# Shaping a minibinder against a Streptomyces protein

The target was a carboxypeptidase-like regulatory domain-containing protein from Streptomyces, and the binder was an 84-residue minibinder.

Target sequence: MSETGPAPAALLNGVVRNASGAPVADARVFFTESPQPLPDIAVLTDGAGRFTLTVPAPGDYTLACHAELPEGASASGEARVHVVPGPSGSRSAEVWIELRLA

Starting binder: MEEEIEEFIELIKERFKSLLNPEYIEEILYAFHYLVMNLSGKVQYKDFRFWYEDGKLVVKDKDNGEKFYFPFNPFDLLKLIERR

The site lay mostly on target strands, taking in Ile41 to Leu44, Thr52 to Thr54, Leu11, Asp26 and Arg28, with Pro39 and Asp40 in a loop. At the start, the binder's second helix rested on this surface, while its first strand made backbone hydrogen bonds to target Ala42 and Leu44.

All structures and binding outcomes were computed, not measured. Each trial was made from, and compared with, the best design so far, called the template.

## 1. p.Glu27Leu + p.Tyr34Phe + p.Asn38Ser + p.Lys42Ala

This variant brought a large loss of predicted affinity. In the template, binder Glu27 touched target Pro39, Tyr34 covered a largely hydrophobic patch, Asn38 met target Thr52, and Lys42 lay against target Leu44. The variant had no reliable modelled placement, and no single substitution could be blamed.

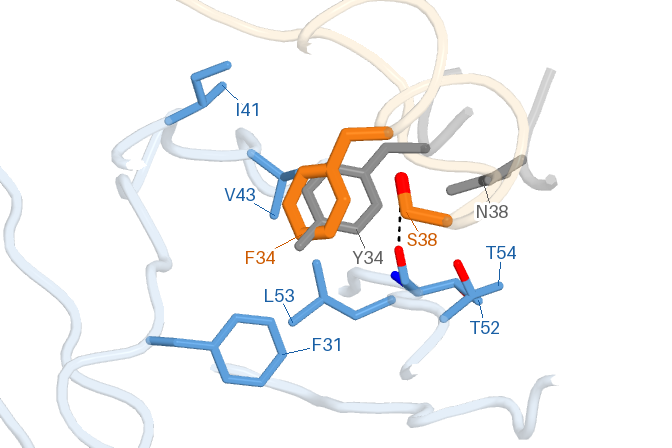
Binder p.Tyr34Phe + p.Asn38Ser, with old side chains in gray, new ones in orange, and target residues, including Ile41, Val43 and Thr52, in blue. The close-ups each come from a single predicted structure, whose polar contacts are dashed; only those that persist from model to model count as bonds in the text.

## 2. p.Tyr34Arg

Adding p.Tyr34Arg was expected to make binding far weaker. From the second helix, the tyrosine had contacted target Ile41, Val43, Leu53 and Thr54. Arginine gave no dependable complex, probably because burying a charge against these mostly nonpolar side chains was costly.

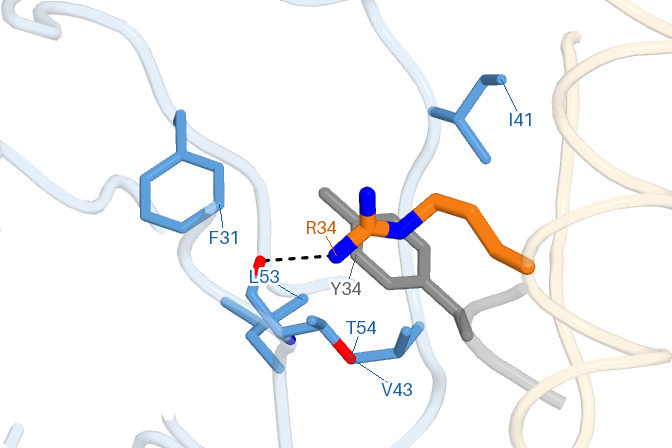
Binder p.Tyr34Arg beside target Ile41, Val43, Leu53 and Thr54.

## 3. p.Met37Gly + p.Lys42Leu + p.Tyr45His + p.Arg49Tyr

This set was modelled as a large regression from the template. Binder Met37 had touched target Leu11, Tyr45 had grazed target Asp40 and Ile41, and Lys42 and Arg49 had both leaned on target Leu44. The new arrangement was uncertain. Glycine may have loosened the helix, or the strand substitutions may have disturbed packing.

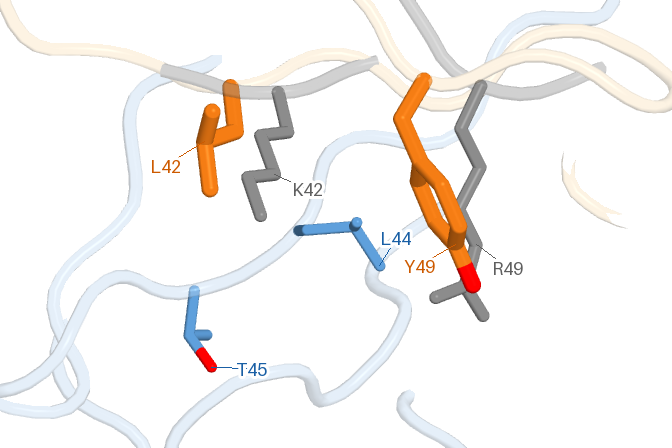
Binder p.Lys42Leu + p.Arg49Tyr beside target Leu44 and Thr45.

## 4. p.Glu7Arg + p.His33Glu + p.Gln44Glu

The prediction marked this variant as probably tighter than the template. On the binder's first strand, Glu44 kept glutamine's backbone hydrogen bond to target Ala42, and added a salt bridge to target Arg28 and packing against target Leu44. Binder Arg7 and Glu33 made no lasting contact, while Met37 shifted from target Leu11 to Thr52. The charge pair was the likeliest explanation, though it was not tested alone. All three substitutions were carried forward.

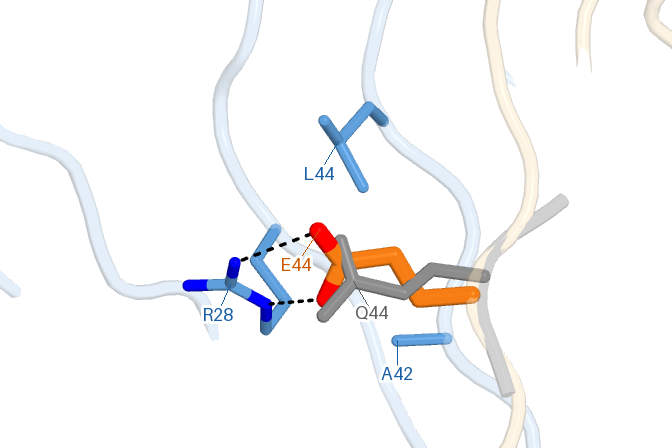
Binder p.Gln44Glu beside target Arg28, Ala42 and Leu44.

## 5. p.Asn38Trp

With p.Asn38Trp, predicted affinity fell sharply. The binder's loop asparagine had fitted against target Val43 and Thr52 and hydrogen-bonded to the Thr52 backbone. No trustworthy placement emerged with tryptophan, whose large ring system plausibly did not fit there.

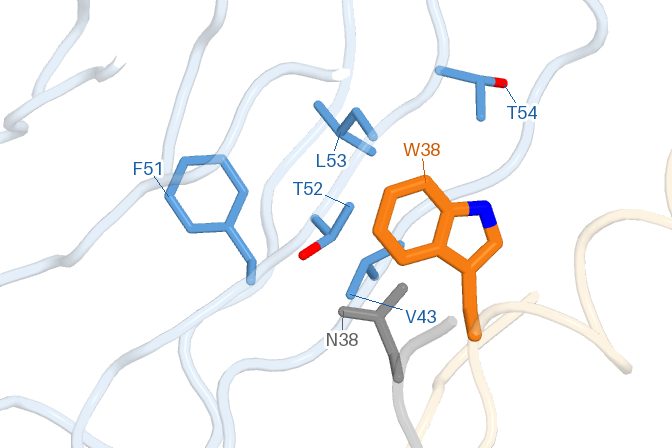
Binder p.Asn38Trp overlaid on the template's pose, near target Val43 and Thr52.

## 6. p.Arg7Lys + p.Leu11Ala + p.Met37Ala + p.Tyr45Trp

These substitutions were expected to leave binding about the same. Binder positions 7 and 11, in the first helix, had no stable target contact before or after. Ala37 kept methionine's contact with target Thr52 but lost Thr54, while Trp45 settled against target Ile41. The changes may have been minor or may have offset each other, and none was kept.

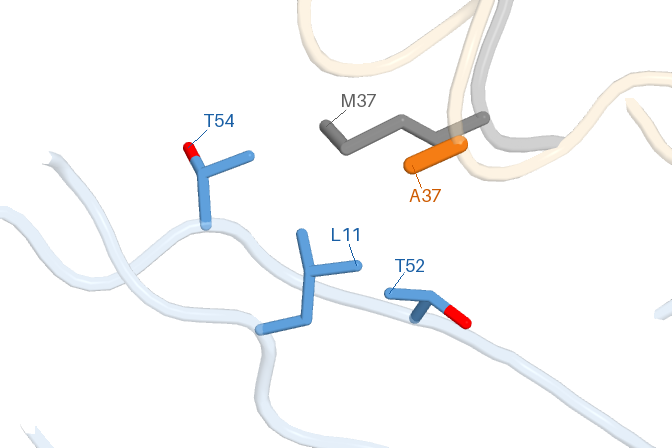
Binder p.Met37Ala beside target Leu11, Thr52 and Thr54.

## 7. p.Tyr30His + p.Ser40Asp + p.Glu44Lys + p.Lys46Pro

The computed result was a steep step back from the template. Binder Tyr30 had covered target Pro39 and Ile41, and Glu44 had paired with target Arg28. Without a reliable complex, the causes could only be inferred: Lys44 could repel that arginine, binder Asp40 could repel nearby target Asp46, and Pro46 removed a backbone hydrogen-bond donor from a binder loop.

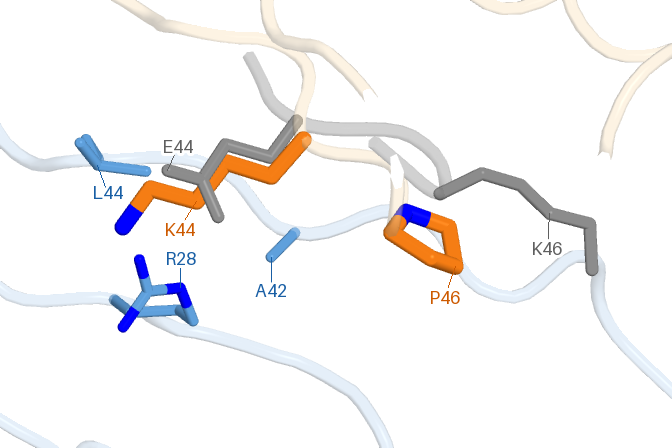
Binder p.Glu44Lys + p.Lys46Pro overlaid on the template's pose, near target Arg28, Ala42 and Leu44.

## 8. p.Tyr30Val + p.Tyr34Ser + p.Met37Trp + p.Ser40His

In predicted binding, this variant was probably indistinguishable from the template. Binder Ser34 gave up tyrosine's broad contact and only brushed target Ile41. However, Trp37 reached target Leu11 as well as Thr52 and Thr54, His40 met target Asp46, and Tyr45 closed onto target Ile41. Val30 retained target Pro39 and Ile41. Packing gained elsewhere may have compensated for losing Tyr34. The template stayed.

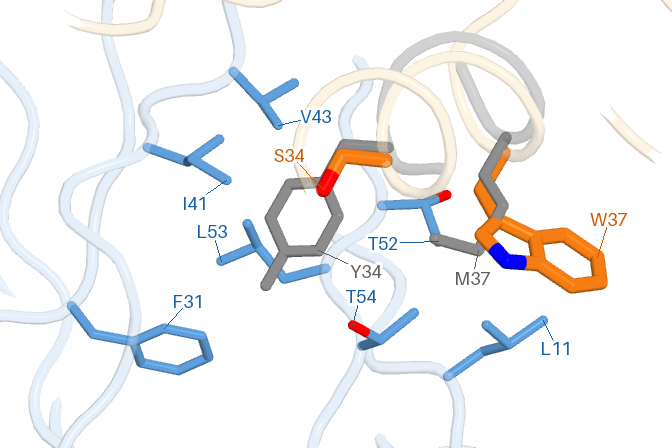
Binder p.Met37Trp + p.Tyr34Ser beside target Leu11, Ile41, Thr52 and Thr54.

## 9. p.Tyr45Trp

Alone, p.Tyr45Trp left predicted affinity roughly level. On the binder's first strand, tyrosine had skimmed target Asp40 and Ile41, whereas tryptophan packed against Ile41. Closer contact brought no evident benefit, and the substitution was not adopted here.

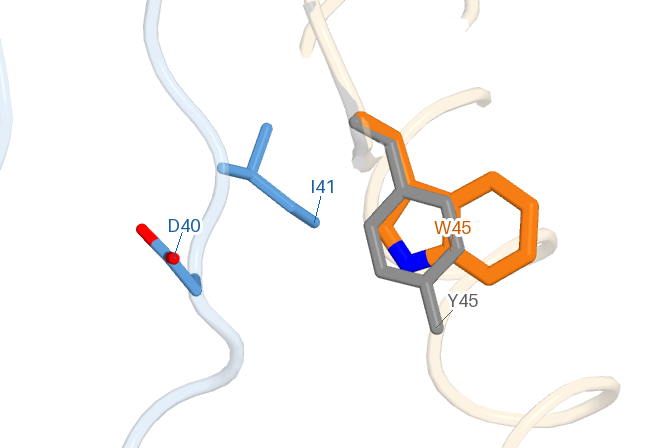
Binder p.Tyr45Trp beside target Asp40 and Ile41.

## 10. p.Glu27Asp

Introducing p.Glu27Asp was expected to make little difference to binding. In the binder's second helix, either acid rested against target Pro39, suggesting that this contact tolerated a shorter side chain. The template retained glutamate.

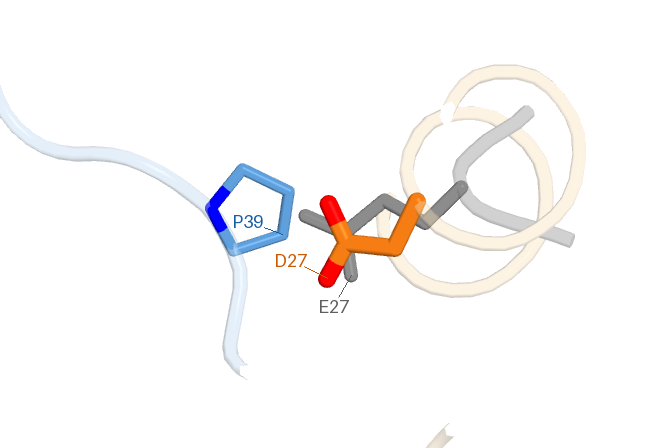
Binder p.Glu27Asp beside target Pro39.

## 11. p.Val43Leu + p.Lys46Arg + p.Arg49Ser

This combination was a large predicted regression. Binder Val43 had lightly touched target Ile41 to Val43, and Lys46 had grazed target Asp40. Binder Arg49 had packed against target Leu44 despite lying near the like charge of target Arg28. Losing that packing may have outweighed any relief of repulsion, but the variant could not be placed reliably.

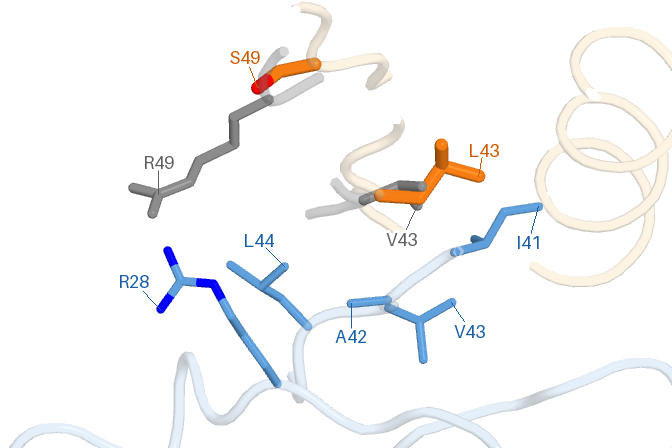
Binder p.Val43Leu + p.Arg49Ser beside target Arg28 and Ile41 to Leu44.

## 12. p.Tyr30Arg + p.Asn38Asp + p.Tyr45Trp + p.Lys67Ile

Modelling indicated that this variant was probably tighter than the template. Binder Arg30 only skimmed target Pro39 and Ile41, Asp38 lost asparagine's contacts, Trp45 remained marginal, and Ile67 had no steady target partner. Binder Met37 also left target Thr52 and Thr54.

Elsewhere, binder Tyr34 gained a hydrogen bond to target Thr54, Ser40 met target Val43, and Glu44 packed against target Arg28. The substituted residues' own contacts did not explain the gain, which may have reflected a resettled interface. All four substitutions entered the template.

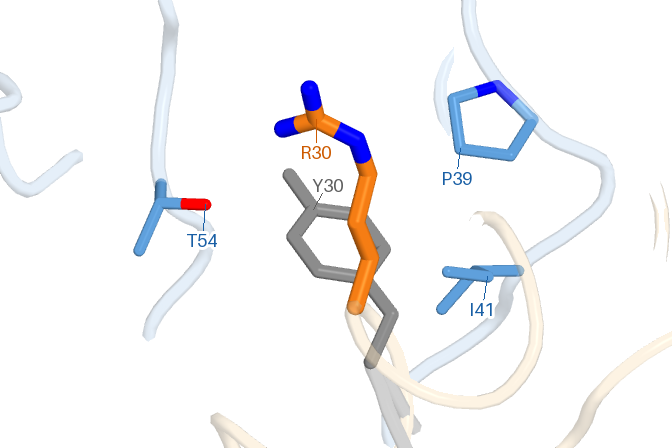
Binder p.Tyr30Arg beside target Pro39, Ile41 and Thr54.

## 13. p.Lys42Val + p.Glu44Ala + p.Lys62Val

Predicted affinity dropped heavily with this variant. Binder Lys42 had formed a salt bridge with target Asp26, Glu44 had lain against target Arg28, and both had contacted target Leu44. No convincing complex remained. Shortening both strand residues probably cost more than was gained by removing binder Lys62's positive charge from near that arginine.

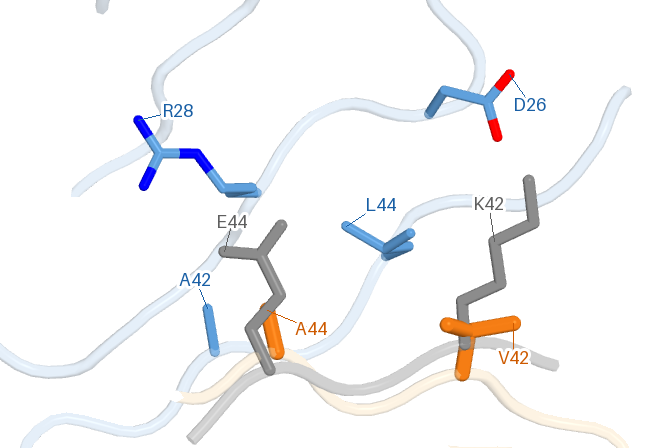
Binder p.Glu44Ala + p.Lys42Val beside target Asp26, Arg28, Ala42 and Leu44.

## 14. p.Ala31Ser + p.Arg49Glu + p.Lys62Tyr

Together, these substitutions were expected to weaken binding greatly. Binder Ala31 had sat against target Ile41, Arg49 against target Leu44, and Lys62 near target Arg28. Although the charge changes looked suited to that arginine, the binder's placement became uncertain. A polar serine against isoleucine, or lost Arg49 packing, might have been responsible.

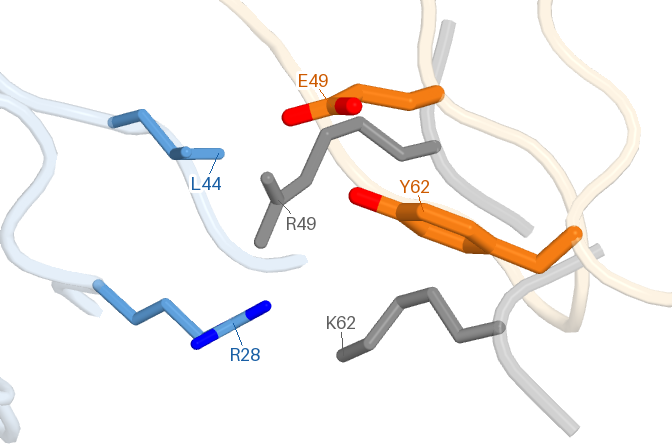
Binder p.Arg49Glu + p.Lys62Tyr beside target Arg28 and Leu44.

## 15. p.Tyr34Arg + p.Lys42Leu + p.Val43Ile + p.Lys62Leu

This set was computed to fall far behind the template. It removed binder Tyr34, with its packing and hydrogen bonds to target Thr54, and the Lys42 charge that paired with target Asp26. Binder Val43 and Lys62 had been more peripheral. No dependable complex emerged, as with p.Tyr34Arg alone.

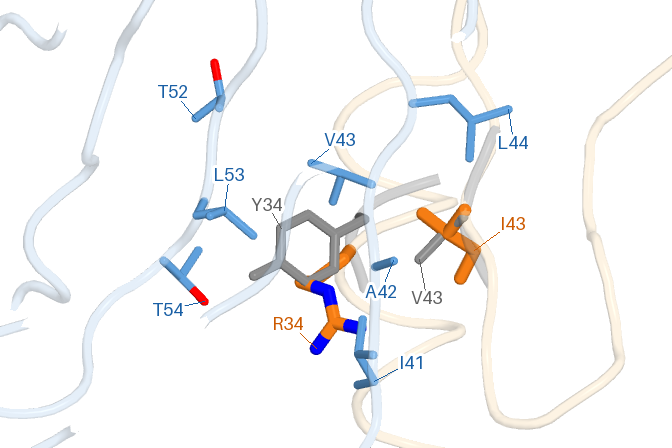
Binder p.Tyr34Arg + p.Val43Ile overlaid on the template's pose, near target Ile41, Val43, Leu53 and Thr54.

## 16. p.Glu27Ala + p.Leu39Ile + p.Val43Leu + p.Glu44Thr

The prediction marked this variant as probably much looser. Binder Glu27 had contacted target Pro39, Leu39 had met target Thr52, and Val43 had brushed the target strand. Threonine at binder position 44 lacked glutamate's reach and charge toward target Arg28. That was a plausible cause, but the new contacts could not be established.

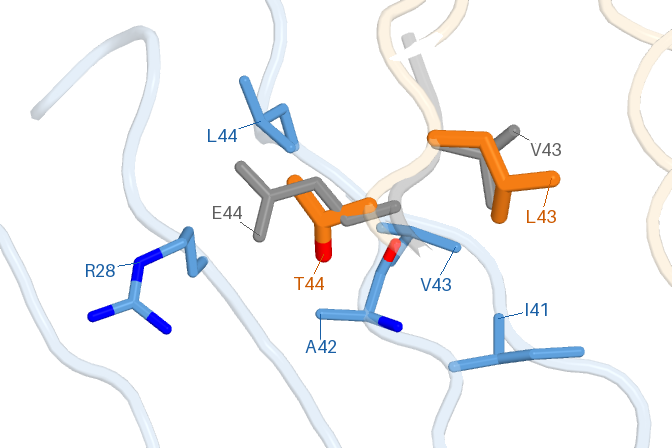
Binder p.Glu44Thr + p.Val43Leu overlaid on the template's pose, near target Arg28 and Ile41 to Leu44.

## 17. p.Asn21Ser

Variant p.Asn21Ser gave a gain in predicted affinity. Neither residue at this binder loop position touched the target consistently, so contacts did not explain the result. An effect on the loop's shape was one possibility. Ser21 was carried forward.

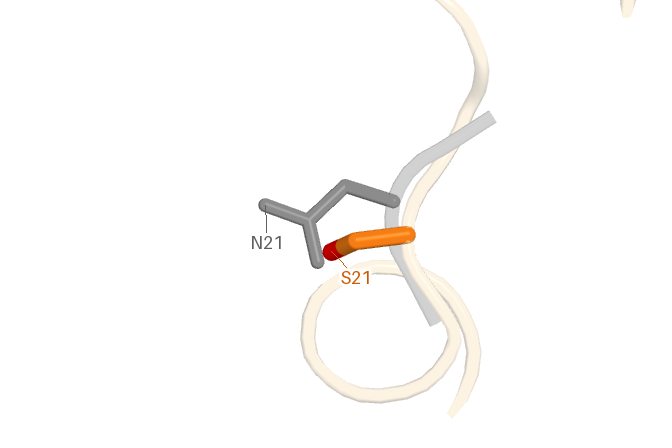
Binder p.Asn21Ser, with no target residue near enough to draw.

## 18. p.Glu33Asn + p.Glu44Asp + p.Arg49His + p.Arg84Tyr

Adding this set was expected to make binding much weaker. Binder Glu33 and Arg84 had no stable target contacts, but Glu44 had formed a salt bridge with target Arg28 and, like Arg49, rested on target Leu44. The variant's placement was unresolved. Aspartate preserved the charge, so its shorter reach or the loss of Arg49 may have mattered.

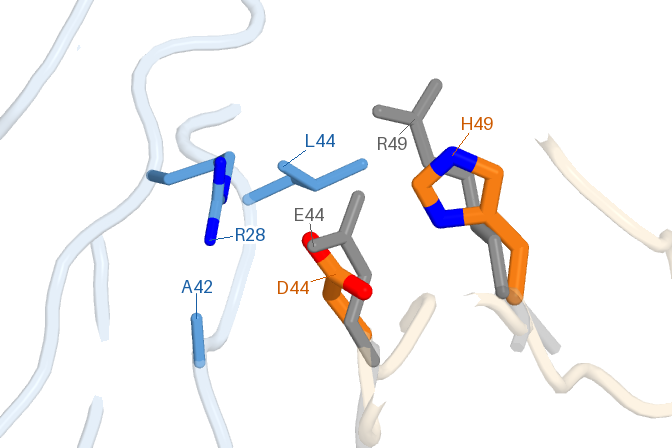
Binder p.Glu44Asp + p.Arg49His beside target Arg28, Ala42 and Leu44.

## The final design

The best design came from trial 17 and was predicted to bind far better than the start, with a confidently modelled interface. It carried p.Glu7Arg + p.Asn21Ser + p.Tyr30Arg + p.His33Glu + p.Asn38Asp + p.Gln44Glu + p.Tyr45Trp + p.Lys67Ile.

Final binder: MEEEIERFIELIKERFKSLLSPEYIEEILRAFEYLVMDLSGKVEWKDFRFWYEDGKLVVKDKDNGEIFYFPFNPFDLLKLIERR

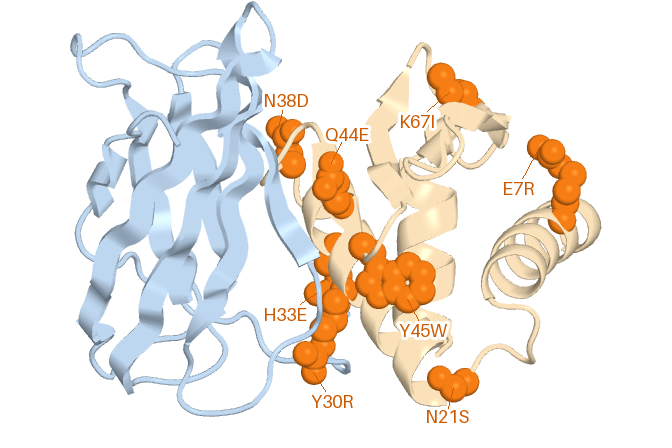
The final complex, with the target in pale blue, the binder in pale orange, and side chains changed from the start as orange spheres.

## What this target wanted

The predictions favored backbone pairing of binder Lys42, Glu44 and Lys46 with target Leu44, Ala42 and Asp40, respectively. Long side chains suited this region: glutamate at binder position 44 to reach target Arg28, with Lys42 and Arg49 lying against target Leu44. Every variant replacing Lys42, Glu44 or Arg49 fared far worse, though always alongside other substitutions.

On the binder's second helix, the predictions favored small, nonpolar Ala31 against target Ile41, and aromatic Tyr34 across target Ile41, Val43, Leu53 and Thr54. Serine at 34 was tolerated in a combination that added packing elsewhere. Binder Leu39 and Ser40 extended the contact surface, while positions 27, 30, 37 and 45 accepted some variation.

The clearest things to avoid in the binder were arginine at 34 and tryptophan at 38, each of which alone caused a large predicted loss.